Editing a nanobody against the Globin-2 B chain

The target was the Globin-2 B chain of Anadara inaequivalvis: SKVAELANAVVSNADQKDLLRMSWGVLSVDMEGTGLMLMANLFKTSPSAKGKFARLGDVSAGKDNSKLRGHSITLMYALQNFVDALDDVERLKCVVEKFAVNHINRQISADEFGEIVGPLRQTLKARMGNYFDEDTVSAWASLVAVVQASL

The starting nanobody, numbered sequentially along its chain, was: EVQLLESGGGEVQPGGSLRLSCAASGFTLSDYPISWYRQAPGKQREWVSYIAFGDFTSYAESVKGRFTISRDNAKNTLYLQMSSLRAEDTAVYYCAKATRPGTPRRSPEYYDVWGQGTLVTVKP

Structure prediction before any mutation:
């Protein structure tokens, strides 16, 4: 299947896995702060996504919106689960598929989820500075593609 | 001038240990991914390990658990601590500086400065 092909491609690519793990080590130092930054970047570039989160109240309030903080942390733990599964293709498929069910239930399409790659690029630039590299973005895009194939 | 100089090679019995050093000059070692490679007689150069931004380390499967890469930023020096050495570890060991600071890679074309190497021989 497409999901299996993409998951195998990620699990078998040692360079990409190292980039994912290295960059995750940087992003996860401040789980809440990085998650809020990622969501803020998403809302700047996707009015559709911002609209779907309107039920959380004023999403532009950032850390002062406790529901947005909770969602941001939940997203970061989902990414943690993906990174933790990088050496086990069946585990990666499982955690991705469970995450995808929540997004299907909220009617988020594969294309809409793919919109997170741009915000993730900006978050990586902010957190990594001079050590930012587009190859790291490509590694995250490959992981995002596994999720997209599950939607 | 940007240079890397390996030392610490020698002969050792199987099961033994050695520590290799790689002294960097002309650049700050911690600004770039730095790799160890090795080349056995008649074989292609093989990636062994690197250390990168945030002290991220990675190892070839054949050496994982036996080799430890580290660096001393005050001395601008990279180390490879080798233990449980085997005959197949016999090789000339090289250190190499990556071209880009944010992209550790295992393929040698991503490295622009190489040392001259230090020979490690594991006797039968």
């Amino acid at each position: 299947s497409k999901v299996a092909e993409l998951a195998n491609a990620v699990v078998s690519n040692a360079d990409q896995k190292d980039l994912l793990r290295m960059s995750w080590g940087v992003l996860s130092v401040d789980m809440e702060g990085t998650g809020l930054m990622l969501m803020a970047n998403l809302f700047k570039t996707s009015p559709s996504a911002k609209g779907k989160f309107a039920r959380l109240g004023d999403v532009s309030a950032g850390k002062d919106n406790s529901k947005l903080r909770g969602h941001s942390i939940t997203l970061m733990y989902a990414l943690q689960n993906f990174v933790d599964a990088l050496d086990d293709v069946e585990r990666l498929k499982c955690v991705v598929e469970k995450f995808a069910v929540n997004h299907i239930n909220r009617q988020i399409s594969a294309d809409e989820f793919g919109e997170i790659v741009g915000p993730l690029r900006q978050t990586l630039k902010a957190r990594m500075g001079n050590y930012f590299d587009e190859d790291t973005v490509s590694a995250w895009a490959s992981l995002v593609a596994v999720v997209q194939a599950s939607l | 001038e940007v240079q890397l100089l390996e030392s610490g090679g020698g002969e050792v019995q199987p099961g033994g240990s050695l520590r290799l050093s790689c002294a960097a000059s002309g650049f700050t070692l911690s600004d770039y991914p730095i790799s160890w490679y090795r080349q056995a007689p008649g074989k292609q150069r093989e990636w062994v390990s690197y250390i990168a931004f945030g002290d991220f380390t990675s190892y070839a499967e054949s050496v994982k658990g036996r080799f430890t890469i580290s660096r001393d930023n005050a001395k601008n020096t990279l180390y490879l601590q080798m233990s449980s050495l085997r005959a197949e570890d016999t090789a000339v060991y090289y250190c190499a500086k990556a071209t880009r600071p944010g992209t550790p890679r295992r393929s040698p074309e991503y490295y622009d400065v190489w040392g001259q190497g230090t020979l490690v021989t594991v006797k039968p």

All structures and binding outcomes here were predicted by computation, and none was measured.

The first step was Y50K/R100N. The binder's Tyr50 had hydrogen-bonded to target Asp18, and its Arg100 had salt-bridged target Asp133 and Asp135. Predicted binding was weaker, so the starting design remained the reference. Lys50 paired with Asp18, but Asn100 offered only a hydrogen bond to Asp133, and binder Ser58 released Asp18. The new charge pair probably did not repay those losses.

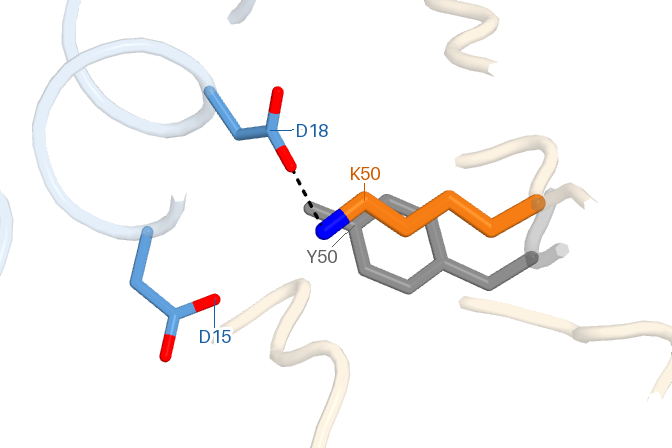
Y50K beside target Asp15 and Asp18, with the old side chain gray, the new one orange and target residues blue. The close-ups each come from a single predicted structure, whose polar contacts are dashed; the text goes by what most predictions agree on, which may be fewer bonds.

Next came F53L/G102S. Binder Phe53 had rested against target Val26 and Tyr131, while Gly102 in CDR3 lightly brushed the surface around target Asp133. Predicted affinity was far lower. Leu53 traded Val26 for target Met22, Ser102 pressed against Asp133, and the neighbouring Thr103 changed partners, suggesting an unfavourable shift of the loop.

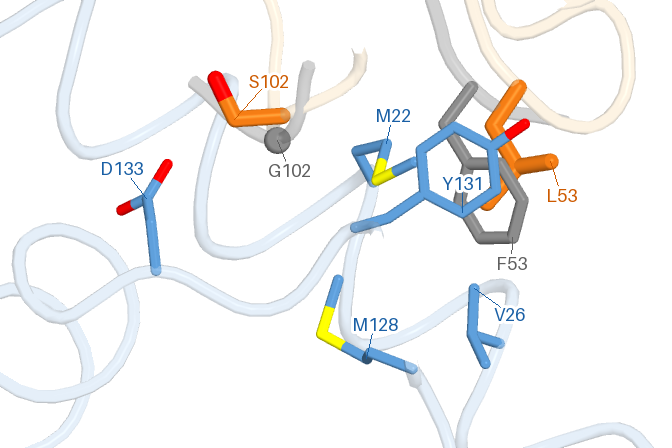
F53L/G102S with target Met22, Val26, Tyr131 and Asp133.

D31I/R106H replaced an aspartate that grazed target Tyr131 and an arginine that touched target Ala14, bonded through its backbone to Asp15 and salt-bridged Asp18. The pair was expected to hurt badly. His106 kept those partners but made only a hydrogen bond to Asp18. The lost charge pairing was a plausible cause, though Ile31 could have contributed.

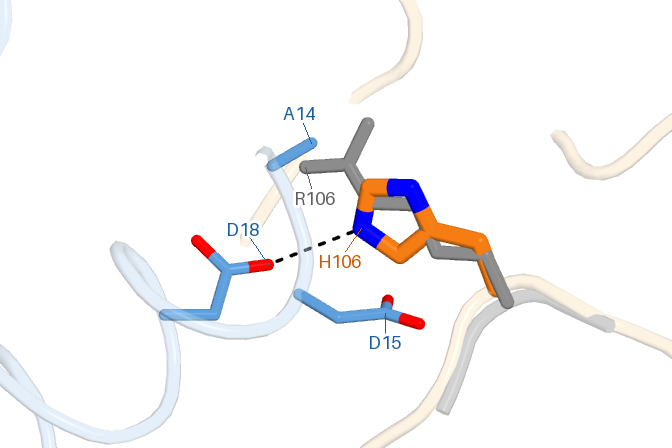
R106H with target Ala14, Asp15 and Asp18.

In D31Y/S58H, the same peripheral aspartate changed along with the serine that hydrogen-bonded to target Asp18. This was predicted to be severely damaging. The complex could not be modelled reliably, so no contacts could explain the result.

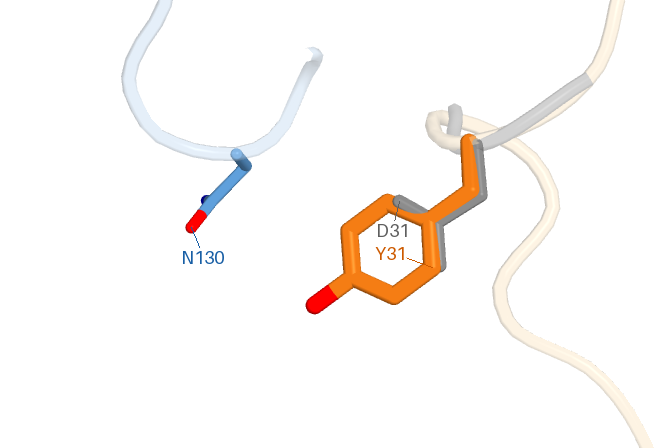
D31Y near target Asn130, with the old binder laid onto the new pose.

D31E/R105K altered binder Asp31 again, together with Arg105, which had salt-bridged target Asp15 and Asp135. Predicted binding was stronger, and this design became the reference. Glu31 still only grazed target Tyr131, while Lys105 lay against Asp15 and bridged only Asp135. Both edits conserved charge, and the contacts did not explain the gain.

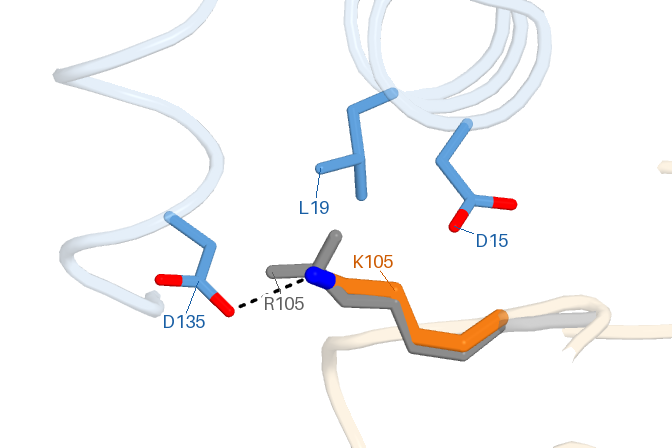
R105K with target Asp15, Leu19 and Asp135.

F53I/G102I exchanged the ring on target Val26 and Tyr131 and the glycine near target Asp133. It was predicted to impair binding greatly. Ile53 left Val26 for target Met22, binder Arg100 and Thr103 lost their bonds to Asp133, and binder Pro101 came off Tyr131. A branched side chain in place of glycine may have displaced CDR3.

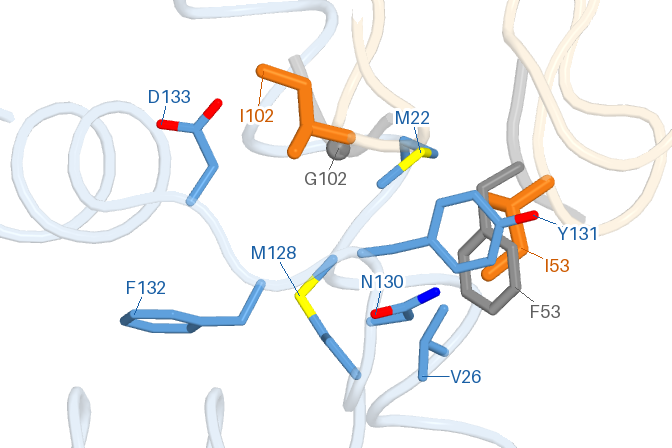
F53I/G102I with target Met22, Val26, Tyr131 and Asp133.

The next step, P104L/K105R, changed a proline lying on target Leu19 and Met22 and the lysine paired with target Asp135. Predicted affinity was slightly higher, and both edits entered the reference. Leu104 kept the proline's partners and also reached target Asp18. Arg105 bridged Asp135 without the lysine's contact with target Asp15. Broader coverage of the helix by leucine was a possible reason.

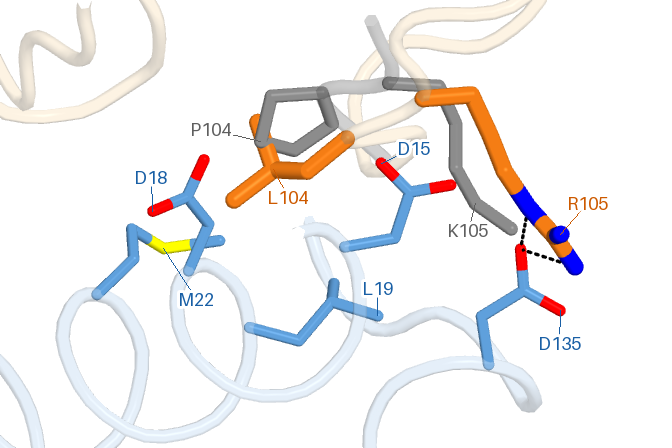
P104L/K105R with target Asp18, Leu19, Met22 and Asp135.

T103R/R105K involved a threonine that by then only skimmed target Asp133 and the arginine bridging target Asp135. Predicted binding was essentially unchanged, and the reference stood. Arg103 took over the Asp135 bridge while Lys105 largely disengaged, so the interaction seemed simply to have moved.

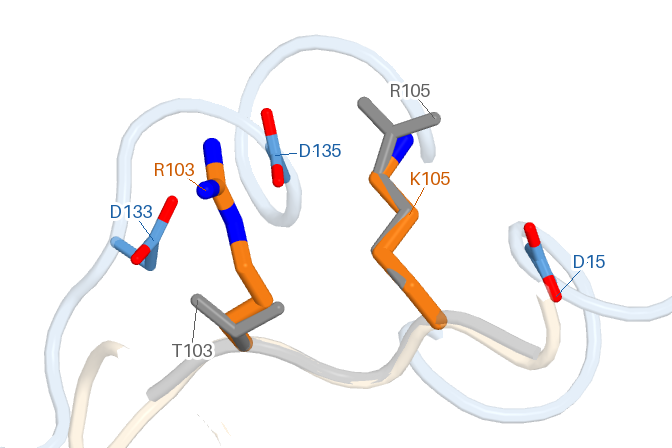
T103R/R105K with target Asp15, Asp133 and Asp135.

F53L/L104F swapped the binder's ring on target Val26 and Tyr131 with its leucine on target Asp18, Leu19 and Met22. Much weaker binding was predicted. Leu53 kept both partners and added Met22, but Phe104 missed Asp18, and binder Arg100 lost target Asp135. Shape apparently mattered beyond hydrophobicity alone.

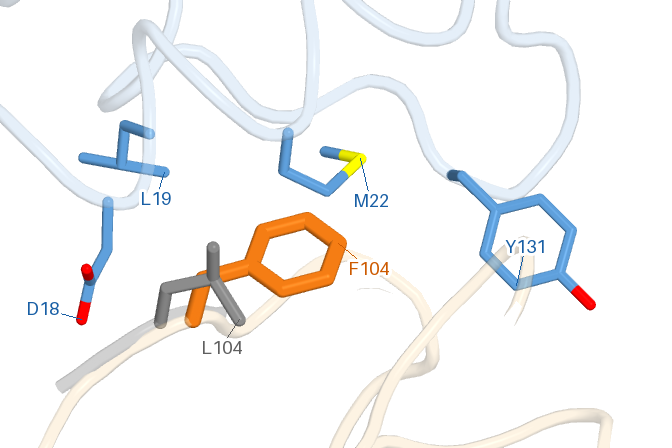
L104F with target Asp18, Leu19, Met22 and Tyr131.

F53H/R105K again edited the ring on target Val26 and Tyr131, along with the arginine at target Asp135. It was predicted to be tolerated, without displacing the reference. His53 touched target Met22 and Tyr131, and Lys105 held the bridge. Binder Arg100 lost Asp135, while Pro101 gained target Asn130. A flat histidine ring may have stood in for phenylalanine.

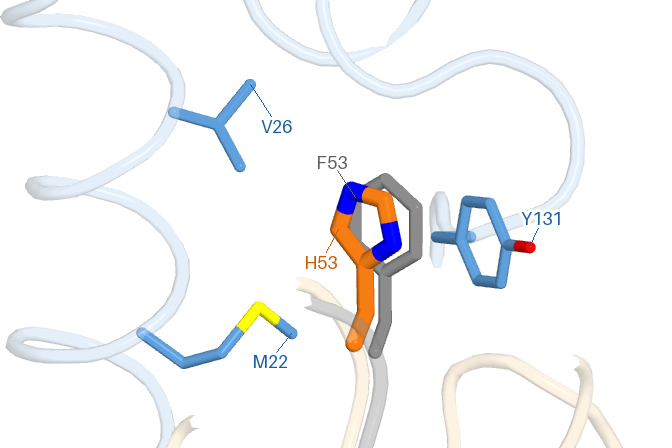
F53H with target Met22, Val26 and Tyr131.

With F53S/L104N, polar side chains replaced the phenylalanine on target Val26 and Tyr131 and the leucine on target Asp18, Leu19 and Met22. Predicted affinity was much lower. Ser53 retained only Tyr131 and Asn104 only Met22, which probably left the nonpolar patch poorly covered.

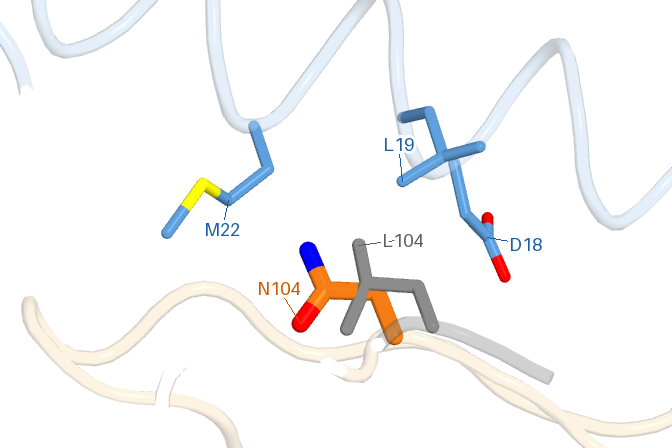
L104N with target Asp18, Leu19 and Met22.

F53L/G102S was then repeated on the newer reference, where the ring still met target Val26 and Tyr131 and the glycine skirted target Leu19, Tyr131 and Asp133. It was expected to hurt. Ser102 gained a hydrogen bond to Asp133, but Leu53 again left Val26, binder Arg100 lost target Asp135, and binder Arg106 lost target Ala14 and Asp15. The scattered losses seemed to outweigh the new bond.

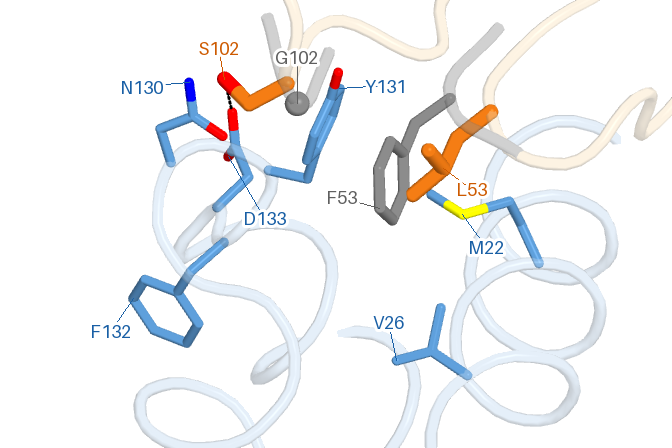
F53L/G102S with target Met22, Val26, Tyr131 and Asp133.

F53V/R100H changed the residues that engaged target Val26 and Tyr131 and target Asp133 and Asp135, respectively. Predicted binding was far weaker. Val53 reached only Tyr131, and His100 formed neither salt bridge. Shorter side chains had probably cost nonpolar contact and charge pairing together.

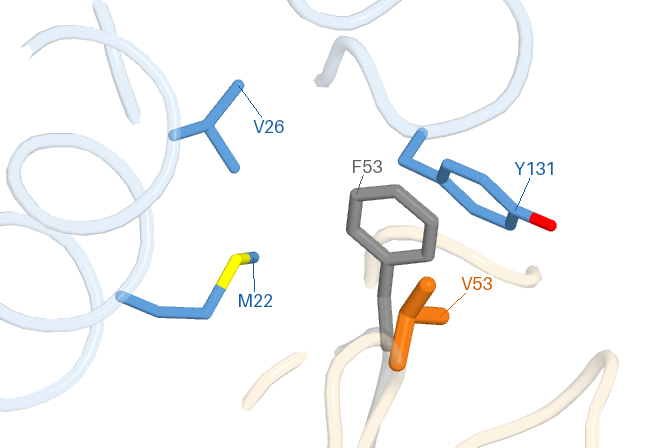
F53V with target Met22, Val26 and Tyr131.

G54R/T103S replaced a glycine with no consistent target contact and the threonine skimming target Asp133. The edits were predicted to be slightly advantageous and were carried into the reference. Arg54 brushed target Gly25, Val26 and Val29, and Ser103 sat loosely by target Asp133 and Asp135. Such faint contacts offered no clear explanation.

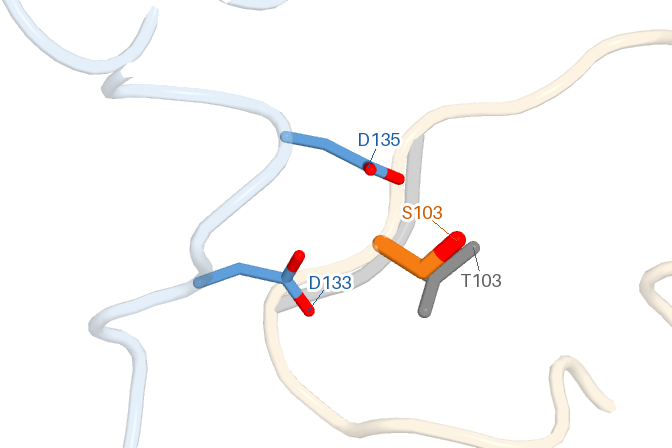
T103S with target Asp133 and Asp135.

Then came Y50S/P101K, at the tyrosine bonded to target Asp18 and the proline against target Tyr131. Predicted affinity stayed about level, and the reference was kept. Ser50 lost touch with the target, Lys101 held Tyr131, and binder Leu104 left target Leu19 and Met22. A new hydrogen bond from binder Ser103 to target Asp135 may have partly compensated.

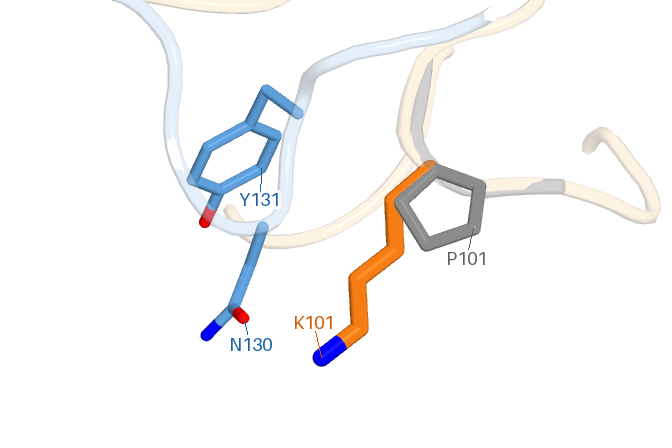
P101K with target Asn130 and Tyr131.

E31W/R105K altered the glutamate at the fringe of target Tyr131 and the arginine paired with target Asp135. It was expected neither to help nor to hurt, and was not retained. Trp31 stayed peripheral and Lys105 kept the bridge, which likely explained the indifference.

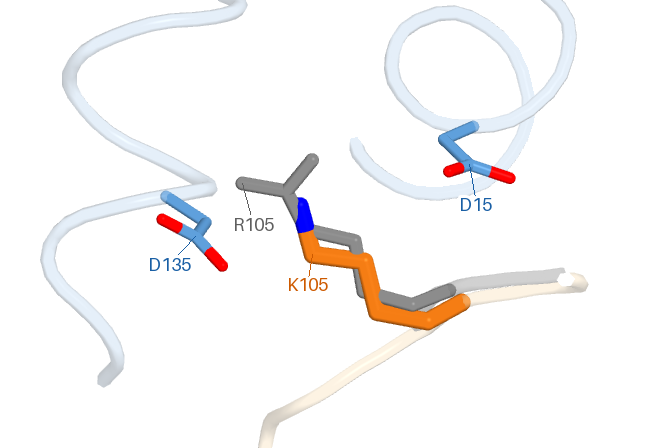
R105K with target Asp15 and Asp135.

E31D/L104F changed that same glutamate and the leucine covering target Asp18, Leu19 and Met22. This step was predicted to impair binding. Asp31 remained marginal and Phe104 kept the leucine's partners, but binder Phe53 shifted from target Val26 to Met22. The bulkier residue at 104 may have fitted less well, although undoing D31E could also have mattered.

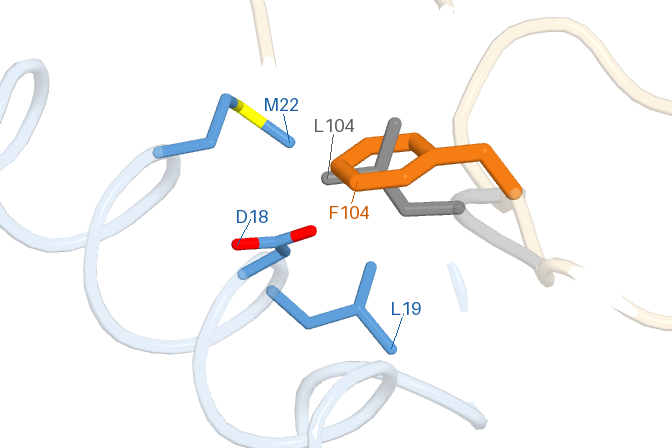
L104F with target Asp18, Leu19 and Met22.

F53L/L104F returned on the current reference, replacing the ring on target Val26 and Tyr131 and the leucine on target Asp18, Leu19 and Met22. Predicted affinity was far lower. Leu53 kept its partners, but Phe104 missed Asp18, binder Arg100 lost target Asp135, and binder Arg106 lost target Ala14 and Asp15. The swap again seemed to unsettle CDR3.

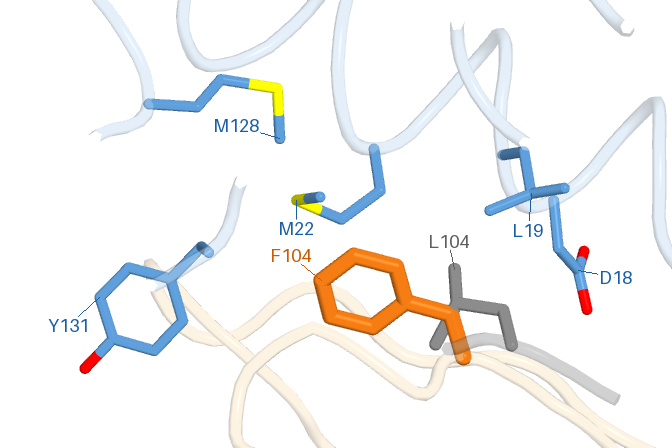
L104F with target Asp18, Leu19, Met22 and Tyr131.

F53Y/R54V edited the ring on target Val26 and Tyr131 and the arginine that brushed target Gly25, Val26 and Val29. Predicted binding was about the same, leaving the reference in place. Tyr53 kept the phenylalanine's contacts, presumably through the shared ring, and Val54 settled against Val26.

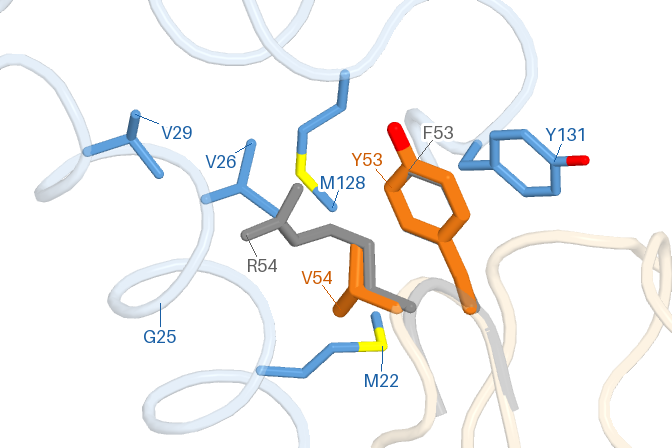
F53Y/R54V with target Gly25, Val26, Val29 and Tyr131.

The best design carried D31E/G54R/T103S/P104L, with position 105 back at arginine. Its interface was modelled with confidence, and its predicted binding was far stronger than at the start.

Its sequence was: EVQLLESGGGEVQPGGSLRLSCAASGFTLSEYPISWYRQAPGKQREWVSYIAFRDFTSYAESVKGRFTISRDNAKNTLYLQMSSLRAEDTAVYYCAKATRPGSLRRSPEYYDVWGQGTLVTVKP

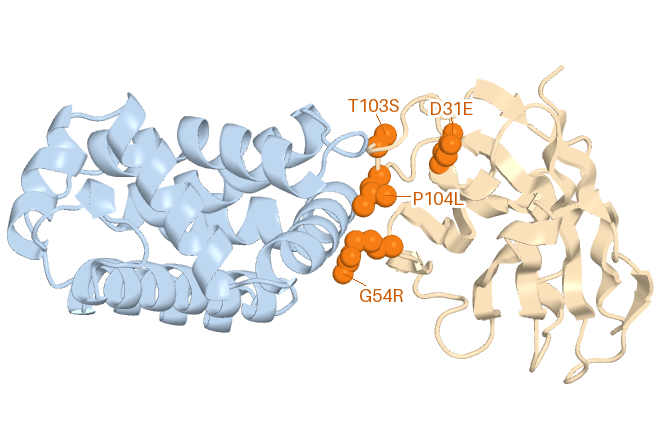
The whole final complex, with the target pale blue, the binder pale orange and side chains that differ from the start as orange spheres.

For this target, the predictions favored a binder that covered a nonpolar patch and met the nearby aspartates with positive charges and hydrogen bonds. Binder position 53 suited an aromatic ring against target Tyr131, with phenylalanine, tyrosine and histidine all serving. Leucine suited position 104 over target Leu19 and Met22, and the unedited binder Phe56 lay on target Asp18, Arg21 and Met22. Among polar contacts, the predictions favored binder Arg100 at target Asp133 and Asp135, binder Arg106 at target Asp18, and arginine or lysine at 105 facing Asp135. Binder Tyr50 and Ser58 also hydrogen-bonded to Asp18, though the tyrosine was dispensable in one pairing.

The predictions disfavored designs with an aliphatic or small polar residue at binder position 53, phenylalanine or asparagine at 104, a side chain in place of Gly102, or no positive charge at 100 or 106. Because every step changed two residues, each of these single-position preferences remained an inference.